# Designing an antibody against a Paenibacillus receiver domain

The target is the cyclic-phosphate processing Receiver domain-containing protein from Paenibacillus, or possibly one domain of it.

Target sequence: MINVYLDDFRPCPAGFVLAKNAEECILLLEGEQIGILSLDFDLGWGQPTGLHVVQAMVEKGLYPQEVFLHTSSPSGKMQMYQLLLRHAPEHVRLHNGPMAG

Starting antibody Fv, with each chain numbered sequentially: VH: EVQLVQSGAEVKKPGASVKVSCKASGYNATRGMIHWVRQAPGQGLEWIGGILPNRGITKYRQKFQGRVTMTADTSTSTVYMELSSLRSEDTAVYYCAREQWVSSPYGFLAIILVWGQGTLVTVSS VL: DVQVTQSPSSLSASVGDRVTITCRSSQSLLDGDGFVYRSWYLHKPGKAPQLLIYEVSNRASGVPDRFSGSGSGTDFTLTISSLQPEDFATYYCMQYEDFILTFGQGTKVEIK

Predicted structure:
């Protein structure tokens, strides 16, 4: 079981696997059991956003045990959170914000 | 394919409470917000609030805050709207309506497609 | 507190007329418009509201081609290109943002 941090810019927290874009994050969701997934929304100019990852999670039925949203985009965070609230299984722990500490 | 069936008409006195039910049927019928909307005679559509049954999350229009409670029983796929301290102005047809999320190239779109048949609540002395 | 202002409040028209109804919504406090959904409903007495147009310009299934929607920013319109007898009803615009539905005041379309 691994923990994944999706961000194109910020340093990856200790003990996390970095995904720098939506494609890498989706591949990790497909190939690994994920404990904590922390999502950013903005992943660079012209790149698919973290919302693309959430859409893929819903479409494929692939979920981590726990989701955090560390984006500074209020609309991006709300879009990702609203979809996860509706579609994620009840056992998946959802947070409308970043990891503490 | 989703259907919403509401409880029957109610006659209430001022100061009483009313509890209207909305039973959802169909695949994933309780996944998504169930909204309550009313129309008083000669008035437009008025949103009261909504509930996300799988999470127990509620949102109420400020006008109704403190008088409305929405609950869900996911085992029976039924949501409830309770309005207390009824006044004659609360006489209206009350509708439940369900959001549906449809796919798009840029995510999911929310639409409000399925409505219950309406429940007439009459508040009279 | 989101407001949606719809105009006109009523209109009289004949079968075959072109009708245009407009709405203006208050601006969202969020940083983008991609989270706000705008739609149009038809409502007849004794019936539940019926979705006509969703996401500004998409016709719902089974809605005739004479109904069209358009808009940009906070302004959006419903057009009925050639009114039919069944189109005499009350029309509502609606904005959906952050779990919240906000309806316009309604436009009653009456036979002239």
């Amino acid at each position: 079981m691994i923990n994944v941090y999706l961000d194109d810019f910020r340093p990856c927290p200790a003990g996390f696997v970095l995904a720098k874009n939506a494609e890498e994050c989706i591949l990790l969701l497909e190939g690994e059991q994920i404990g904590i997934l922390s999502l950013d929304f903005d992943l660079g100019w012209g790149q698919p956003t973290g919302l693309h990852v959430v859409q893929a999670m819903v479409e494929k039925g692939l979920y981590p045990q726990e989701v955090f949203l560390h984006t500074s985009s209020p609309s991006g965070k709300m879009q990702m959170y609203q979809l996860l609230l509706r579609h994620a299984p009840e056992h998946v722990r959802l947070h409308n914000g970043p990891m503490a500490g | 394919e989703v259907q919403l069936v509401q409880s029957g008409a109610e006659v209430k006195k001022p100061g009483a409470s009313v509890k209207v039910s909305c039973k959802a049927s169909g695949y994933n019928a309780t996944r998504g917000m169930i909204h309550w909307v009313r129309q008083a005679p000669g008035q437009g559509l008025e949103w009261i609030g909504g509930i996300l049954p799988n999470r127990g999350i509620t949102k109420y229009r400020q006008k109704f805050q403190g008088r409305v409670t929405m609950t869900a029983d996911t085992s029976t796929s039924t949501v409830y709207m309770e309005l207390s301290s009824l006044r004659s102005e609360d006489t209206a047809v009350y509708y439940c309506a369900r959001e549906q999320w449809v796919s798009s190239p840029y995510g999911f779109l929310a639409i409000i497609l399925v409505w219950g048949q309406g429940t007439l609540v009459t508040v009279s002395s | 507190d989101v407001q949606v202002t719809q105009s006109p409040s009523s209109l009289s028209a004949s079968v075959g007329d072109r009708v245009t109804i407009t709405c203006r919504s208050s601006q969202s406090l969020l940083d983008g418009d991609g989270f706000v959904y705008r739609s149009w409903y038809l409502h007849k007495p004794g019936k539940a509201p019926q979705l006509l147009i969703y996401e500004v310009s998409n016709r719902a299934s089974g809605v005739p081609d004479r109904f069209s929607g358009s808009g940009s920013g906070t302004d959006f319109t419903l057009t009925i290109s050639s009114l039919q007898p069944e189109d005499f009803a009350t029309y509502y615009c609606m904005q959906y943002e952050d779990f919240i539905l906000t309806f316009g005041q309604g436009t009653k379309v009456e036979i002239k």

All structures and binding effects here, however believable, are computed predictions rather than measurements.

## 1. Heavy 107 and 108, light 35

What happens when the starting design, our first reference, takes heavy G to N at position 107, heavy F to Y at position 108 and light F to V at position 35? Computed binding goes up, and this mutant becomes the reference.

In CDR-H3, heavy F108 rests against target V58 and L83. The tyrosine keeps L83, trades V58 for target L51 and Q79, and hydrogen-bonds to Q79 through its backbone. Heavy N107 only grazes the target. In CDR-L1, light V35 meets target S75 and M78, where the larger ring covers M78, Q79 and Q82. Heavy Y108 thus seems to take over Q79, though no single mutation can be credited.

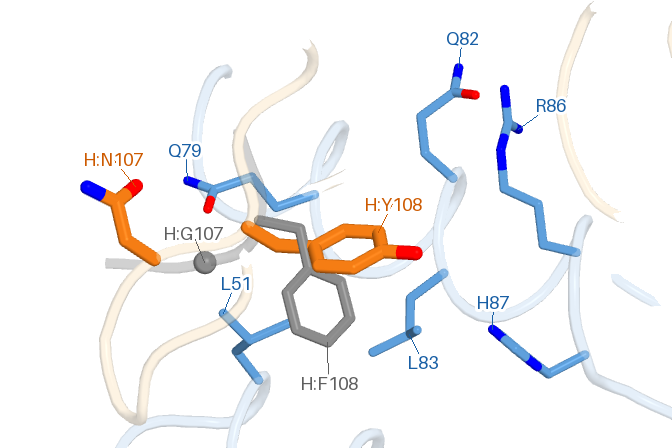
Heavy F to Y at position 108 and G to N at position 107 (old side chains gray, new orange), with target L51, Q79, Q82, L83 and R86 in blue. Dashes in these pictures mark polar contacts in a single prediction; the text counts only contacts that most of the models share.

## 2. Heavy 101

How does heavy W to L at position 101 fare? The mutant is predicted to bind far worse.

This CDR-H3 tryptophan lies against Q82 and R86 on a target helix. Its broad ring probably covers those long side chains in a way leucine cannot, but the mutant has no reliable bound structure to confirm this.

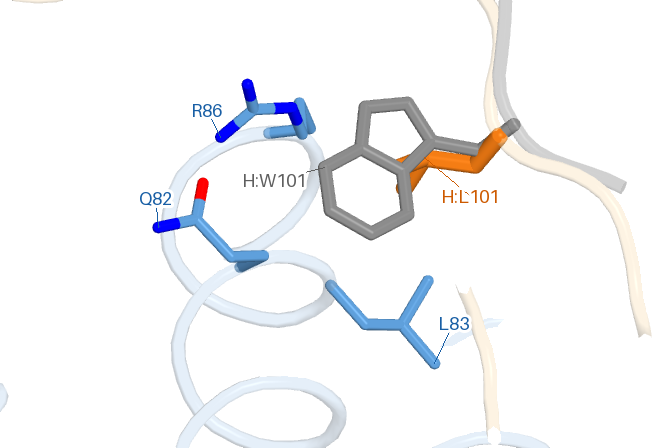
Heavy W to L at position 101, overlaid on the reference pose beside target Q82, L83 and R86.

## 3. Heavy 54, 101 and 103

What if the heavy chain combines N to K at position 54, W to L at position 101 and S to P at position 103? Computed binding goes down sharply, and the antibody's placement is uncertain.

In the reference, heavy N54 in CDR-H2 hydrogen-bonds to the backbone of target L85 and R86, while heavy S103 brushes target Q55. The leucine causes a large drop by itself, so we learn little about its companions.

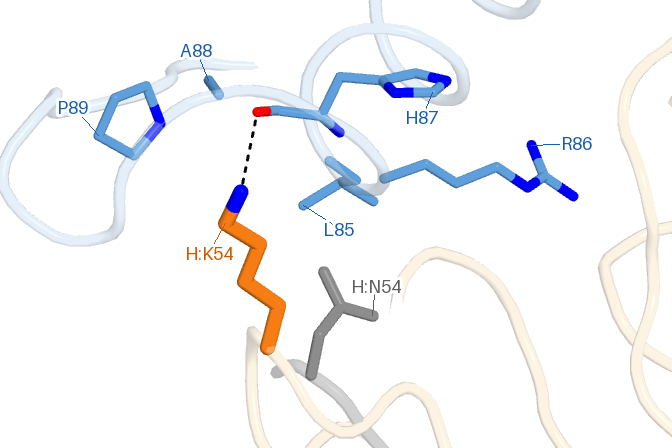
Heavy N to K at position 54, near target L85, R86, H87, A88 and P89.

## 4. Light 96

What does light Y to I at position 96 do? The result is inferior by the score.

The CDR-L3 tyrosine just reaches target R86, while isoleucine makes no lasting contact. Heavy L52 and light F99 gain packing, but heavy R31 and R55 lose bonds to the target backbone and heavy W101 leaves target Q82. A marginal residue may therefore influence how the other loops sit.

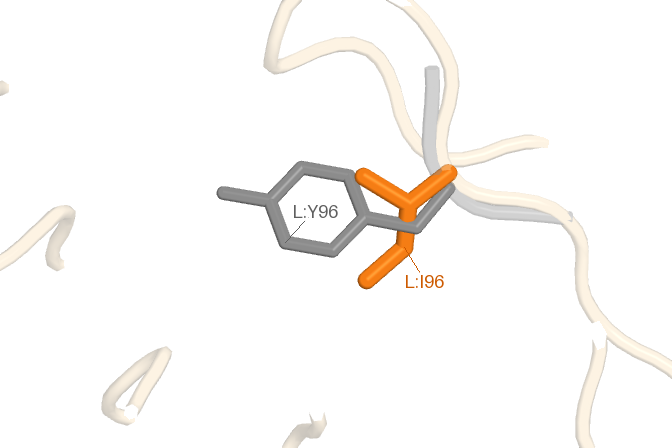
Light Y to I at position 96, with no target residue near enough to draw.

## 5. Heavy 101

And heavy W to T at position 101? This mutant is predicted to bind worse than the reference, though the drop is smaller than with leucine.

Threonine gives up the packing against target Q82 and R86 and hydrogen-bonds to target H87. Heavy R55 also gains bonds to the backbone of target P89 and V92, while heavy R31 loses its bond to target R86. The new polar contacts may partly offset the missing ring.

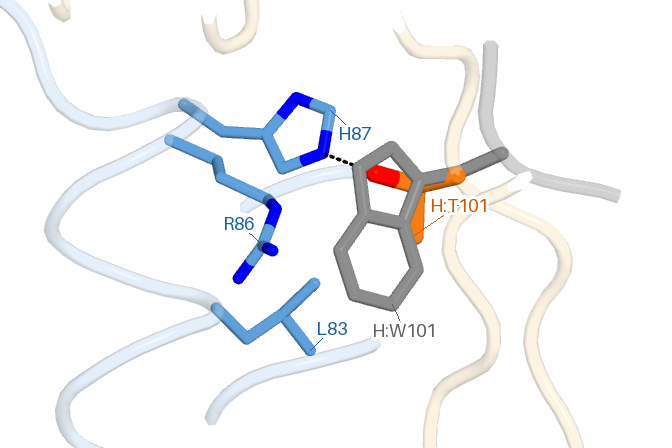
Heavy W to T at position 101, with target L83, R86 and H87.

## 6. Heavy 32, 54 and 104

Where do heavy G to V at position 32, N to D at position 54 and S to P at position 104 lead? They give a mutant that is far inferior by the score, with no dependable pose.

Heavy G32 has no stable target contact, but heavy N54 bonds to the target backbone, and the backbone of heavy S104 bonds to target Q55. Aspartate's charged side chain cannot donate a hydrogen bond, and proline lacks a backbone NH and stiffens the loop. Either could contribute, as could the valine's bulk.

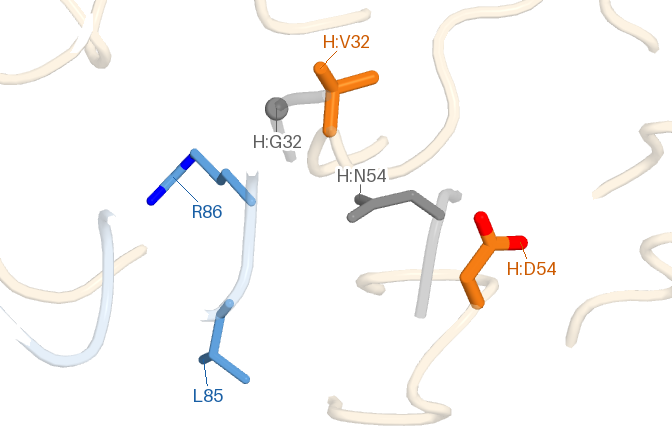
Heavy N to D at position 54 and G to V at position 32, beside target L85 and R86.

## 7. Heavy 31

What follows from heavy R to M at position 31? Computed binding goes down.

The CDR-H1 arginine hydrogen-bonds to the backbone of target R86 and leans on target H87. Methionine is also long, but has no charged, hydrogen-donating tip and keeps neither contact. A bond gained between light Y96 and target R86 apparently does not make up the difference.

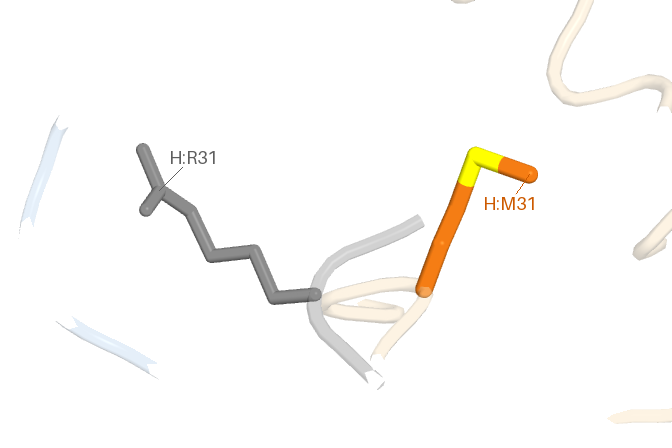
Heavy R to M at position 31, with no target residue within drawing range.

## 8. Heavy 28 and 55, light 32

How about heavy N to Y at position 28, heavy R to E at position 55 and light G to R at position 32? The combination is predicted to bind far worse and cannot be placed with confidence.

Heavy N28 and light G32 only skim the target. Heavy R55 in CDR-H2, however, bonds to the backbone of target L84, L85 and A88 and packs against L85. Backbone carbonyls near a helix end suit a positive hydrogen donor, which makes the glutamate the likeliest cause, although it is not tested alone.

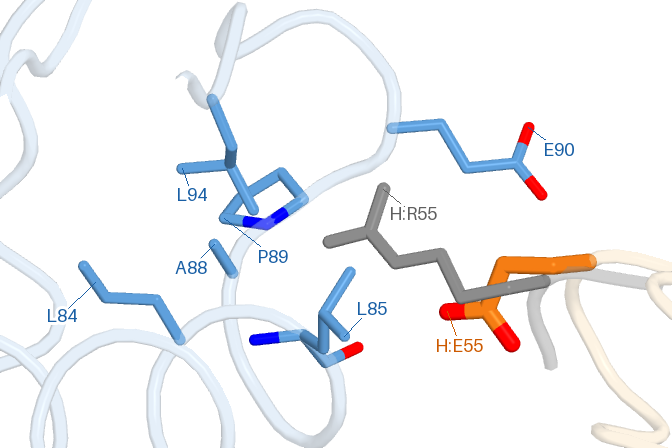
Heavy R to E at position 55, overlaid on the reference pose near target L84, L85, A88, P89 and E90.

## 9. Heavy 52

What is the effect of heavy L to W at position 52? By the score, the mutant is far inferior.

This CDR-H2 leucine sits against target R86. Tryptophan may be too bulky for a spot where several loops converge, but without a trustworthy pose, crowding remains an inference.

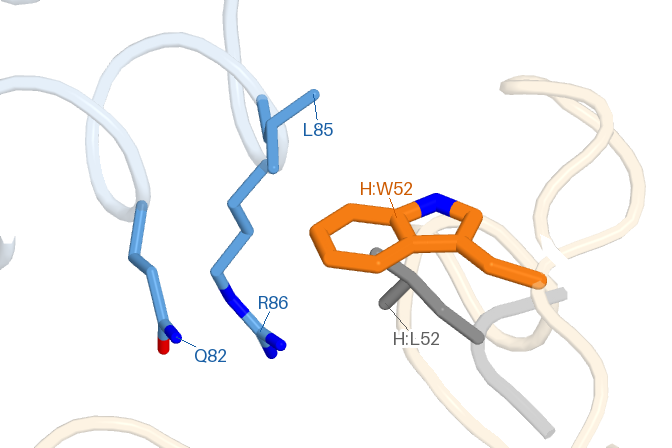
Heavy L to W at position 52, with target Q82, L85 and R86.

## 10. Heavy 31, 52 and 108, light 32

What comes of heavy R to K at position 31, L to K at position 52 and Y to F at position 108, plus light G to S at position 32? Computed binding goes down steeply, and no convincing complex emerges.

Heavy K52 would put a positive charge where leucine touches target R86, inviting repulsion. Heavy F108 removes the hydroxyl from a ring lying against target L51, Q79 and L83. These effects cannot be separated from those of the other mutations.

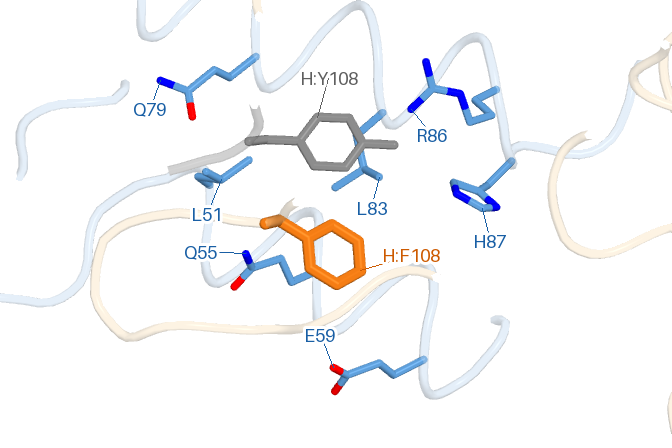
Heavy Y to F at position 108, among target residues including L51, Q55, Q79 and L83.

## 11. Heavy 31 and 32, light 96 and 97

What if heavy R to K at position 31 and G to D at position 32 join light Y to I at position 96 and E to R at position 97? This mutant is predicted to bind better, and all four mutations pass into the new reference.

Heavy R31 bonds to the backbone of target R86 and rests on target H87; the lysine instead packs against R86 and bonds to it through its own backbone. Heavy Y108 also gains contact with target Q82. The other three positions have no steady hold on the target before or after, so contacts explain little of the gain. Notice that light I96, unfavorable alone, is tolerated in this company.

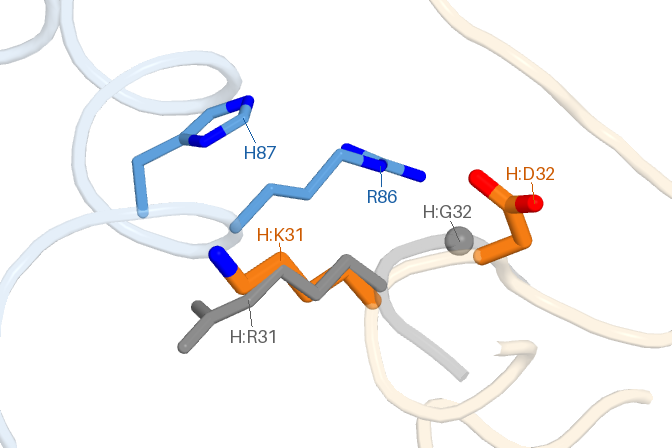
Heavy R to K at position 31 and G to D at position 32, near target R86 and H87.

## 12. Heavy 110

How does the new reference respond to heavy A to N at position 110? Its computed binding goes down a long way.

The CDR-H3 alanine makes no regular target contact, whereas asparagine hydrogen-bonds to target Q82 and R86. Yet heavy W101 shifts from target Q82 to L83, heavy Y108 also loses Q82, and heavy S104 loses its bond to target Q55. The added bonds seem to displace more valuable contacts.

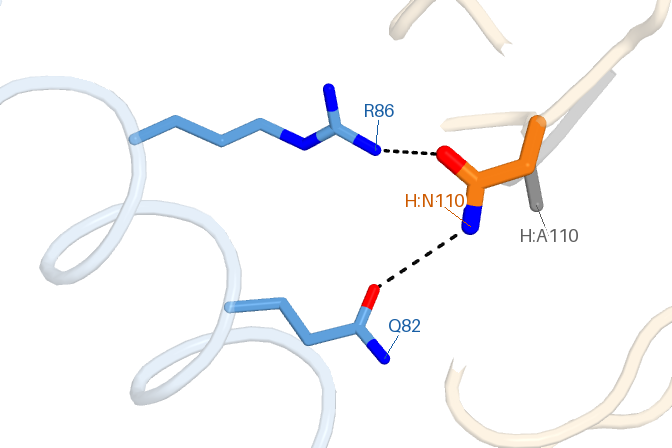
Heavy A to N at position 110, with target Q82 and R86.

## 13. Heavy 99

What about heavy E to D at position 99? The mutant is far inferior by the score, and its pose is unresolved.

Heavy E99 in CDR-H3 forms a salt bridge with target R86. Aspartate keeps the charge but is one carbon shorter, which suggests that the bridge depends on reach and geometry.

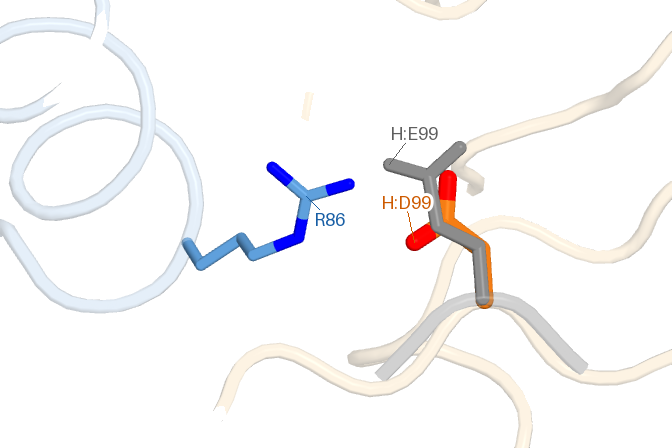
Heavy E to D at position 99, overlaid on the reference pose beside target R86.

## 14. Heavy 57 and 99, light 99

What happens when heavy E to D at position 99 comes with heavy I to L at position 57 and light F to L at position 99? Again the mutant is predicted to bind far worse, with no credible placement.

In the reference, heavy I57 touches target L85, and light F99 in CDR-L3 covers target Q82 and L85. The leucines might disturb that fit, but the aspartate alone is enough to account for a large loss.

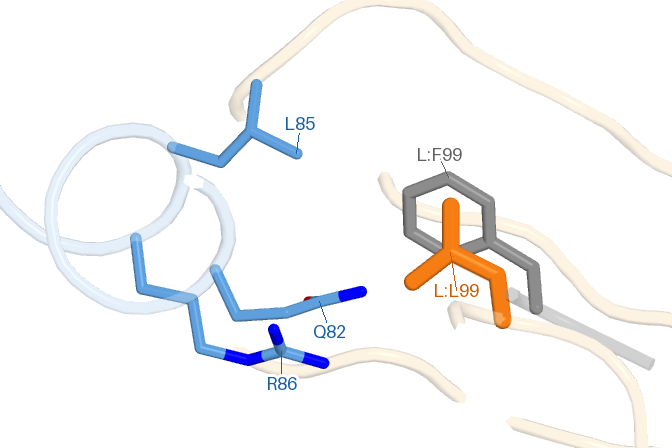
Light F to L at position 99, overlaid on the reference pose with target Q82, L85 and R86.

## 15. Light 35

Where does light V to T at position 35 take the design? Computed binding goes up, making this mutant the reference.

Valine packs against target S75 and M78, while threonine meets target P74 and M78, and light Y37 now reaches M78 too. Threonine has nearly valine's shape, with a hydroxyl replacing a methyl. No hydrogen bond from it to the target appears, so the benefit may come from how CDR-L1 settles.

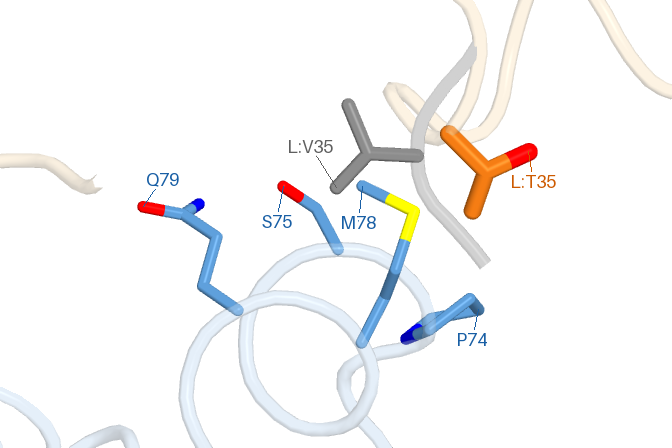
Light V to T at position 35, near target P74, S75, M78 and Q79.

## 16. Heavy 101 and 110, light 99

How do heavy W to L at position 101, heavy A to N at position 110 and light F to L at position 99 behave together? The mutant is far inferior by the score, so the reference stays.

Heavy L101 keeps target Q82 and R86 but swaps M78 for L83, and heavy N110 bonds to Q82. Light L99 only grazes target L85 and R86, losing the ring's packing on Q82 and L85. Heavy R55 moves bonds from target L84 and L85 to P89 and V92, and heavy S104 releases target Q55. Both heavy mutations are costly alone and probably contribute here.

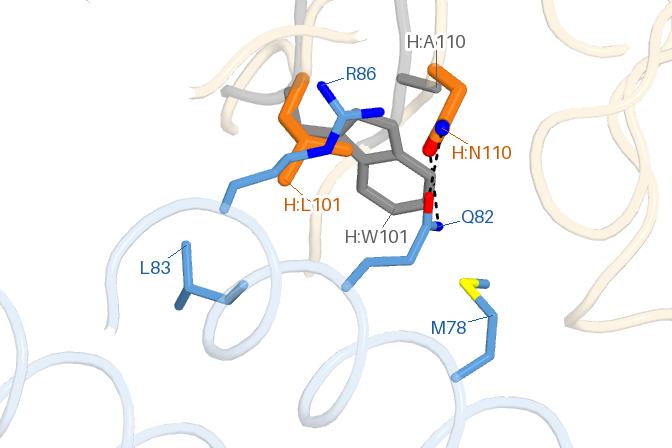
Heavy W to L at position 101 and A to N at position 110, with target M78, Q82, L83 and R86.

## The resulting design

Mutant 15 is the best overall and is predicted to bind far better than the start, with moderate confidence in its modelled interface. It carries heavy K31, D32, N107 and Y108, and light T35, I96 and R97.

Final sequence: VH: EVQLVQSGAEVKKPGASVKVSCKASGYNATKDMIHWVRQAPGQGLEWIGGILPNRGITKYRQKFQGRVTMTADTSTSTVYMELSSLRSEDTAVYYCAREQWVSSPYNYLAIILVWGQGTLVTVSS VL: DVQVTQSPSSLSASVGDRVTITCRSSQSLLDGDGTVYRSWYLHKPGKAPQLLIYEVSNRASGVPDRFSGSGSGTDFTLTISSLQPEDFATYYCMQIRDFILTFGQGTKVEIK

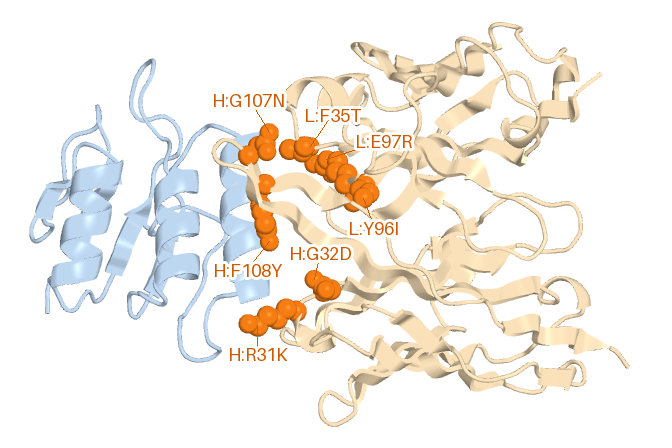
The whole final complex, with the target pale blue, the binder pale orange and side chains that differ from the start as orange spheres.

The predictions favor a binder that surrounds target R86, using a full-length glutamate at heavy 99 for the salt bridge and a tryptophan at heavy 101 across target M78, Q82 and R86. Around target L85, the favored design keeps hydrogen donors at heavy 54 and 55 and hydrophobic side chains at heavy 57 and light 99, though these are varied only in combination. A tyrosine at heavy 108 covers target L51, Q79, Q82 and L83, and a small threonine at light 35 suits target P74 and M78.

The predictions argue against shortening heavy E99, replacing the ring of heavy W101 with leucine or threonine, and putting methionine in place of the basic residue at heavy 31. They also discourage a bulky ring at heavy 52 and an asparagine at heavy 110, whose new hydrogen bonds come at the expense of existing packing.